# Design review: a minibinder against a putative Bacillota tautomerase

The binder covers a surface of this putative tautomerase from Bacillota that is built largely from loops. An acidic patch with a neighbouring leucine lies at one end and a proline-rich loop at the other. Between them are a glycine-rich segment and the target's N-terminus, with the hydrophobic C-terminal tail alongside.

Target sequence: MPFVRVGYMEQQYTEQDLSGISRCIMNALIEHFQVPPKDYFQVFHAHKQSEFYYSSDYLNVPRTDKLLYIQITMGSGRTTEQKKSFYQRLAALISIECKTRPEDVFVTLVETELEDWSFGNGLAQMIL

Starting binder, 74 residues: PPPPTRADRRLENGLVQDLFYVLEPDPGAVPAAREEALRAVREAGYRDPAEQNHRFPDLFRAIAYVEREARARQ

Backbone model:
Amino acid sequence: MPFVRVGYMEQQYTEQDLSGISRCIMNALIEHFQVPPKDYFQVFHAHKQSEFYYSSDYLNVPRTDKLLYIQITMGSGRTTEQKKSFYQRLAALISIECKTRPEDVFVTLVETELEDWSFGNGLAQMIL
Amino acid sequence: PPPPTRADRRLENGLVQDLFYVLEPDPGAVPAAREEALRAVREAGYRDPAEQNHRFPDLFRAIAYVEREARARQ
């Protein structure tokens, strides 16, 4: 049950780049979290430079204006090892796709319960 | 009986997701997915059926639901 939000600085990525990043995220979700291909819910937000802030070096990770803020709200129950492999794979895929450095792939996972989701129609489809 | 722990709830959430994740692409695999979920519950130490139903109510509801949906899609 993943819902993806990607924040990026405007003009750093083309529409083709964003489409490729979308596929990279979905492929990593399929591979590491066994998400079915139709469970595909993502939004991308371009931010002006005045609305986009990051540390250039916190935890000894050098970052640039190509930083991607990737937040994934998901159902709980995946393991620490699955999450670690997901982070590594996602950074590798995005690096290949649009030459973004792995250091610019910033990921947070927000775990939720089954009852926290309505996929539409005002129903909680996972707990019917 | 004691309420489900956070670890119980976390196991349940993963198993329910796995059932729904099989239903869409391969409804014919639902019986095997059910067996795998019940095996995971036993491997976590819950072998008494009454305790299983008490600790994992959403799992057993999900099993019933995905079995109905799989039959309806055939």

The binder's first helix runs across this surface, from R9 beside target E113 and E115 to P25 against target P36, while its third helix approaches the tail. All structures and outcomes here come from computation, and none from experiment. Each candidate is made from, and compared with, the parent sequence, meaning the best design up to that point.

## The first helix and its neighbours

The first candidate combines D18R and F20R in the first helix with Y65Q in the third. Together they decrease the binder's predicted affinity. In the parent sequence, D18 forms a salt bridge with target R78, F20 rests on target M126, and Y65 grazes target L128. The candidate cannot be placed reliably on the target. Repulsion from R78 and the loss of a hydrophobic partner for M126 are both plausible causes.

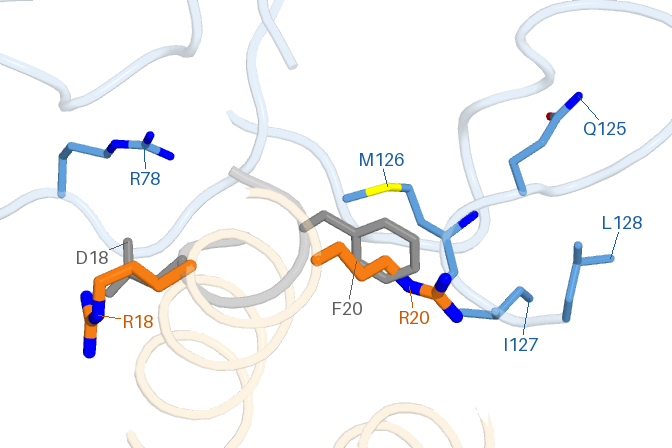
F20R and D18R near target R78 and M126, with old side chains in gray, new ones in orange and target residues in blue. In every panel, a dashed line is a polar contact in that particular model; the description keeps to bonds found in a majority of the models.

The short version for N13R, V16F and R61F is much worse predicted binding. Binder N13 hydrogen-bonds to target E113 and the backbone of L114, V16 leans on that same leucine, and R61 lies against target L128. No dependable pose emerges after the substitutions. Larger side chains may crowd L114, although their individual effects cannot be separated.

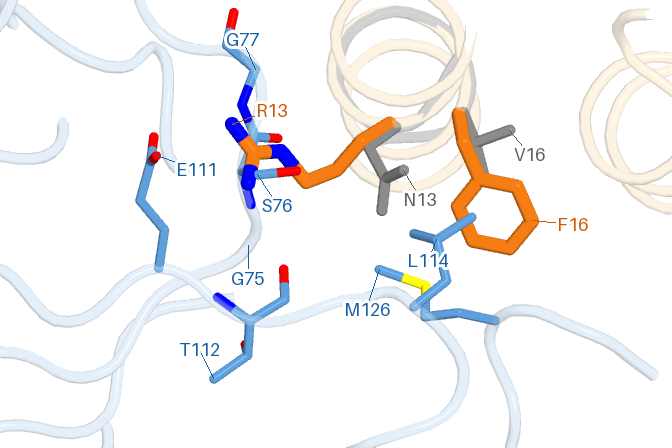
N13R and V16F, overlaid on the parent's pose, near target S76 and L114.

For R9L, the predicted effect on binding is unfavorable. Binder R9 pairs with target E113 and E115, whereas leucine finds no lasting partner, and binder R61 also loses its hold on target L128. This acidic patch appears to suit a positive side chain better than a hydrocarbon.

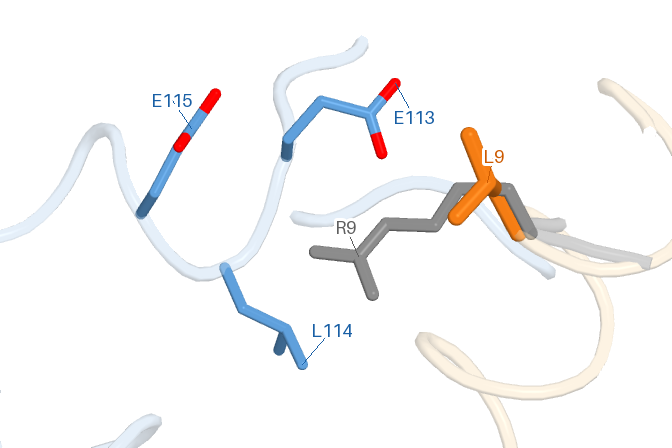
R9L beside target E113, L114 and E115.

Made together, N13M, G14W and Q17N sharply decrease modelled affinity. In the parent sequence, G14 skims target residues 76–78, while Q17 fits against target M1 and G75 and hydrogen-bonds to the backbone of S76. The candidate's placement is uncertain. Methionine cannot reproduce the hydrogen bonds of binder N13, tryptophan adds bulk, and asparagine has less reach than glutamine, so any of them could contribute.

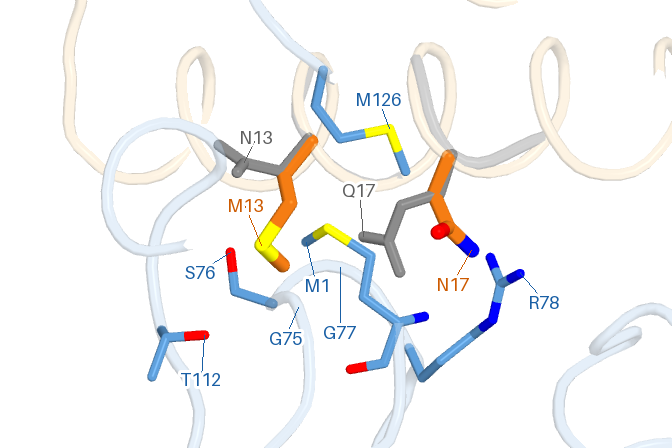
N13M and Q17N, overlaid on the parent's pose, near target M1, G75 and S76.

## The proline-rich loop

E24F, in short, is predicted to bind worse. Binder E24, near the end of the first helix, forms a salt bridge with target K38 that phenylalanine cannot make. Losing that attraction may be the cause, but the new pose is too uncertain to tell.

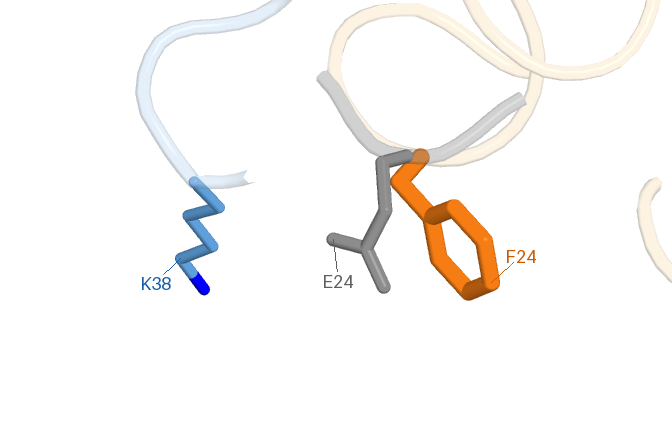
E24F beside target K38.

The computed effect of P25R on binding is favorable. Arginine keeps the proline's contact with target P36 and adds a hydrogen bond to the backbone of target V35, while binder E24 now also settles against P36. A long hydrogen-bond donor seems well suited to the loop's exposed backbone. P25R joins the parent sequence.

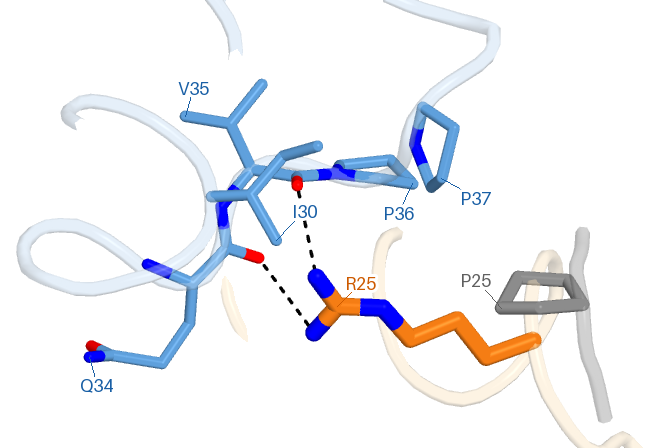
P25R beside target V35, P36 and P37.

## Along the first helix, from acidic patch to loop

Within the binder, N13Y greatly decreases predicted affinity. The asparagine nestles against target E113 and L114 and hydrogen-bonds to both, while the tyrosine version has no reliable pose. As a lone substitution, it suggests that this position has too little room for an aromatic ring.

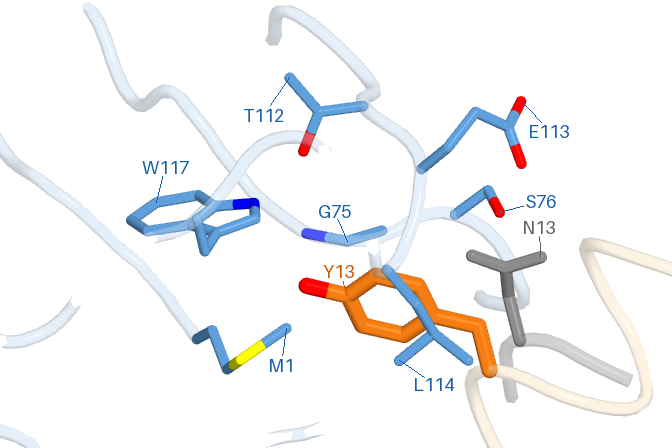
N13Y among target S76, E113 and L114.

For N13Q, R25K and D58L, the short version is far worse expected binding. Glutamine lengthens the side chain facing target E113 and L114, lysine alters the donor to target V35, and leucine removes a negative charge near target E115. With no trustworthy pose, the cause stays open, though crowding at binder position 13 would agree with the tyrosine result.

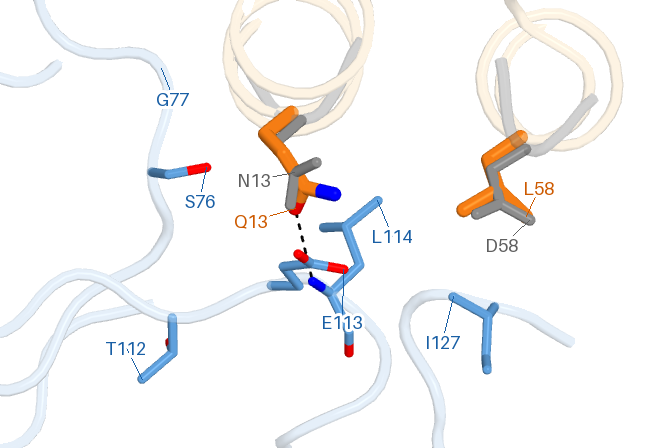
N13Q and D58L near target E113, L114 and I127.

R25N has an unfavorable predicted effect on binding. Asparagine still touches target P36, but the hydrogen bond to the V35 backbone is gone. Both side chains can donate hydrogen bonds, so arginine's advantage probably lies in its reach.

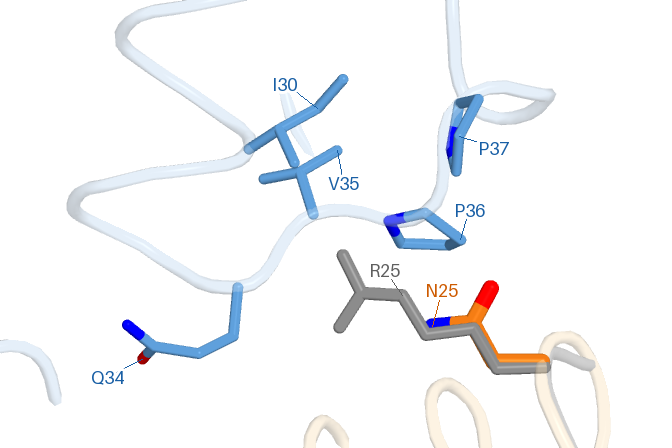
R25N beside target V35 and P36.

The combination of R9Y, R10N and Y21F strongly decreases expected affinity. Binder R9 faces the acidic patch, and R10 lies across target G77, hydrogen-bonds to the R78 backbone and pairs with E111. Binder Y21 covers target Q34, V35 and P36 and hydrogen-bonds to the backbone of M1. The candidate has no well-defined placement, possibly because it gives up both positive charges and the tyrosine hydroxyl at once.

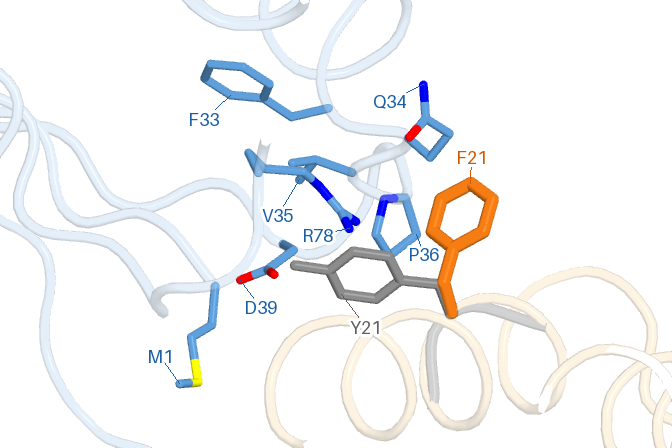
Y21F, overlaid on the parent's pose, near target M1, Q34, V35 and P36.

## Around target L114

The candidate with A50E, N53Q and D58Y is predicted to bind better. Binder positions 50 and 53 lie in a loop and make no persistent target contact before or after. On the third helix, D58 sits near the like charge of target E115, whereas Y58 lies against target L114 and I127. Binder N13 also trades its hydrogen bond to the L114 backbone for one to target S76. Replacing repulsion with hydrophobic contact is the most plausible explanation, although D58Y is never tested alone. All three substitutions are carried forward.

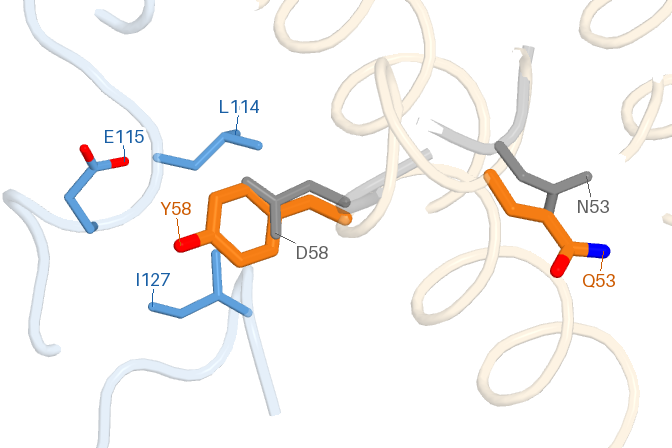
D58Y and N53Q, shown with target L114, E115 and I127.

For N13S, the modelled effect on binding is favorable. Asparagine hydrogen-bonds to target S76 and E113. Serine gives up E113 but engages both the side chain and the backbone of S76, while staying against target L114. Its small hydroxyl group probably fits this tight site more comfortably. N13S enters the parent sequence.

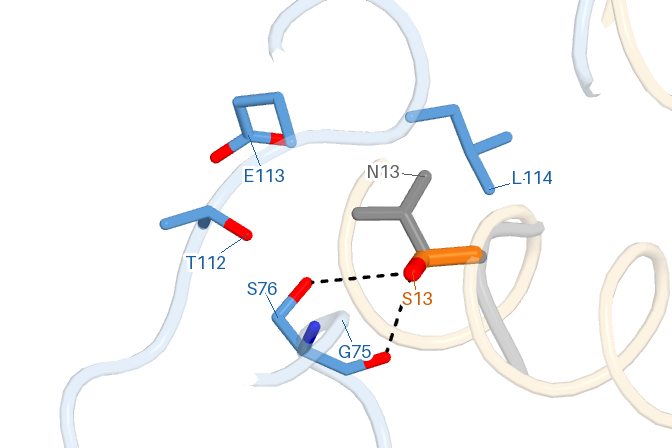
N13S among target S76, E113 and L114.

At the same position, S13D greatly decreases predicted affinity. Aspartate retains the contacts with target L114 and the S76 side chain but loses the backbone hydrogen bond. It also brings a negative charge close to target E113, which may explain why it fares so poorly when the similarly sized asparagine is tolerated.

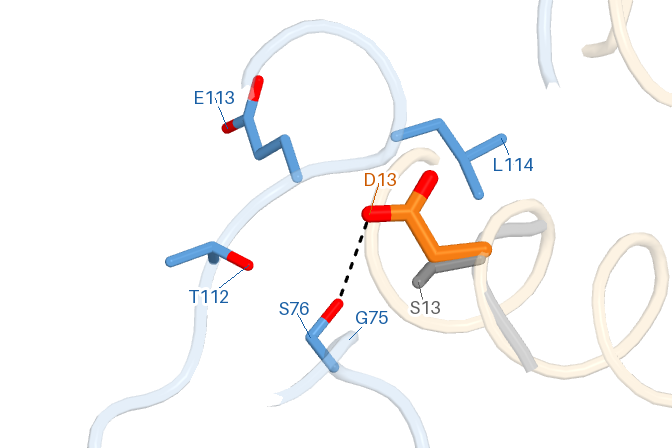
S13D among target S76, E113 and L114.

## The glycine-rich segment and its flanks

In brief, the candidate with R10E, G14I and R61Y is expected to bind much worse. Binder R10 pairs with target E111, G14 lies close to target residues 76–78, and R61 now only brushes the target's tail. No reliable arrangement is found for the candidate. Charge reversal beside E111 and a branched side chain in place of glycine are both reasonable suspects.

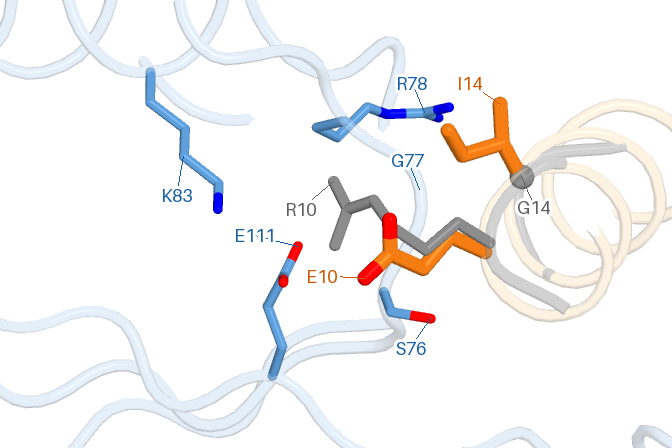
R10E and G14I, overlaid on the parent's pose, near target G77, R78, K83 and E111.

The predicted effect of F20V, Y21E and R25E is strongly unfavorable. Valine hardly reaches target M126, on which the phenylalanine rests. Binder E21 keeps target P36 but loses M1, Q34 and V35, and binder E25 shifts to target P37 without the hydrogen bond to V35. The damage is probably shared among these thinned contacts.

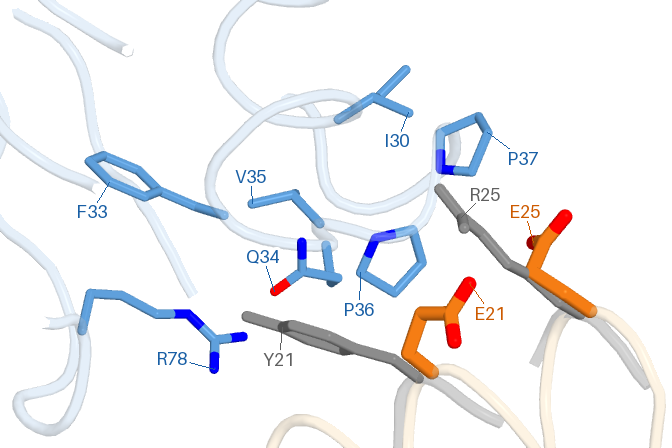
Y21E and R25E along target Q34, V35, P36 and P37.

Together, R9Y, Q17R and Y21S sharply decrease computed affinity. They replace the binder residues that pair with target E113, fit against M1 and G75, and cover Q34 through P36, respectively. The resulting pose is unresolved. Arginine may be too large for the space beside the target's N-terminus and serine too small to cover the loop, but neither is tested separately.

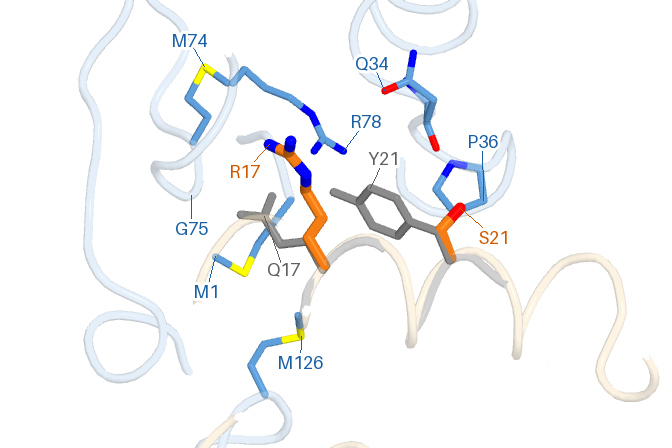
Y21S and Q17R, overlaid on the parent's pose, near target M1, Q34, P36 and G75.

The short version for G14Y is worse predicted binding. Tyrosine presses against target G77 and R78, which glycine only skims, but the salt bridge from binder D18 to R78 disappears. The added contact apparently does not repay that loss.

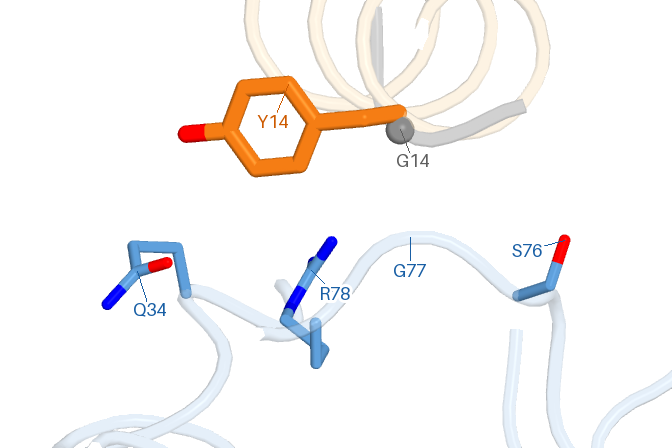
G14Y beside target S76, G77 and R78.

For R9K, the predicted effect on binding is essentially null, and the parent sequence keeps its arginine. Lysine makes only glancing contact with target E113, where arginine forms a salt bridge. Set beside the earlier leucine result, this suggests that positive charge near the patch matters more than the exact pairing.

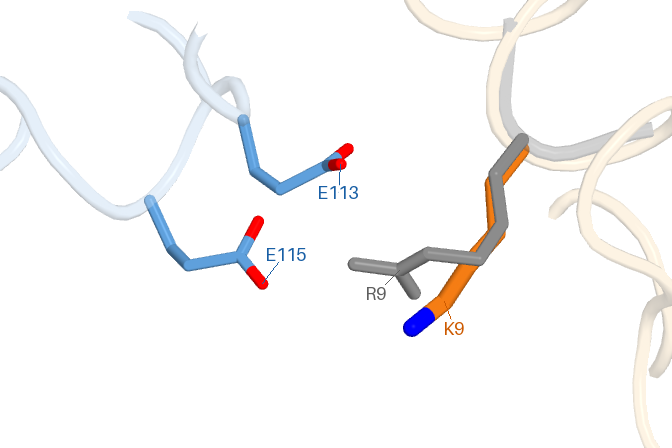
R9K beside target E113 and E115.

## The whole interface

The best design carries N13S, P25R, A50E, N53Q and D58Y. It is predicted to bind far better than the starting binder, and its interface is modelled with confidence.

Final sequence: PPPPTRADRRLESGLVQDLFYVLERDPGAVPAAREEALRAVREAGYRDPEEQQHRFPYLFRAIAYVEREARARQ

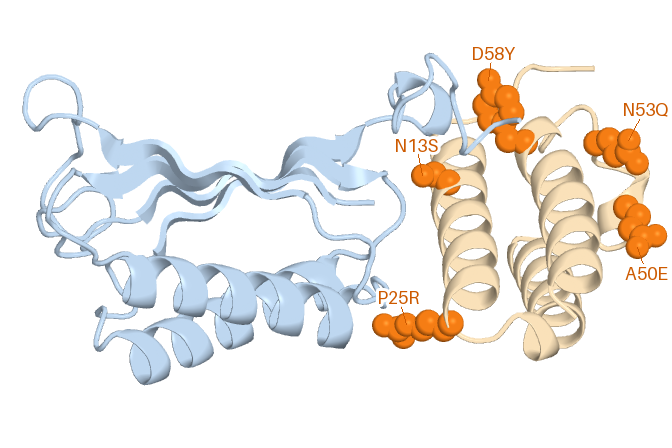
The final complex, with the target in pale blue, the binder in pale orange and side chains that differ from the start as orange spheres.

The predictions favor a first helix that matches each part of the target in turn. Binder positions 9 and 10 offer positive charges to target E113 and E111, with arginine or lysine serving at 9. Position 13 does best with a small, neutral hydrogen-bonding side chain for target S76, and glycine at 14 appears to leave room for D18 to pair with target R78. At the far end, glutamate is preferred to phenylalanine at 24, and arginine at 25 reaches the backbone of target V35.

The favored design also sets hydrophobic V16 and F20 against target L114 and M126, uses Q17 and Y21 for both close contact and backbone hydrogen bonds, and lays Y58 over target L114 and I127. Support for these positions comes only from modelled contacts and combined substitutions, as it does for binder R10 and D18. The predictions argue most clearly against bulk or negative charge at 13, and also against a large ring at 14, a hydrophobic replacement at 9 or 24, and a short side chain at 25.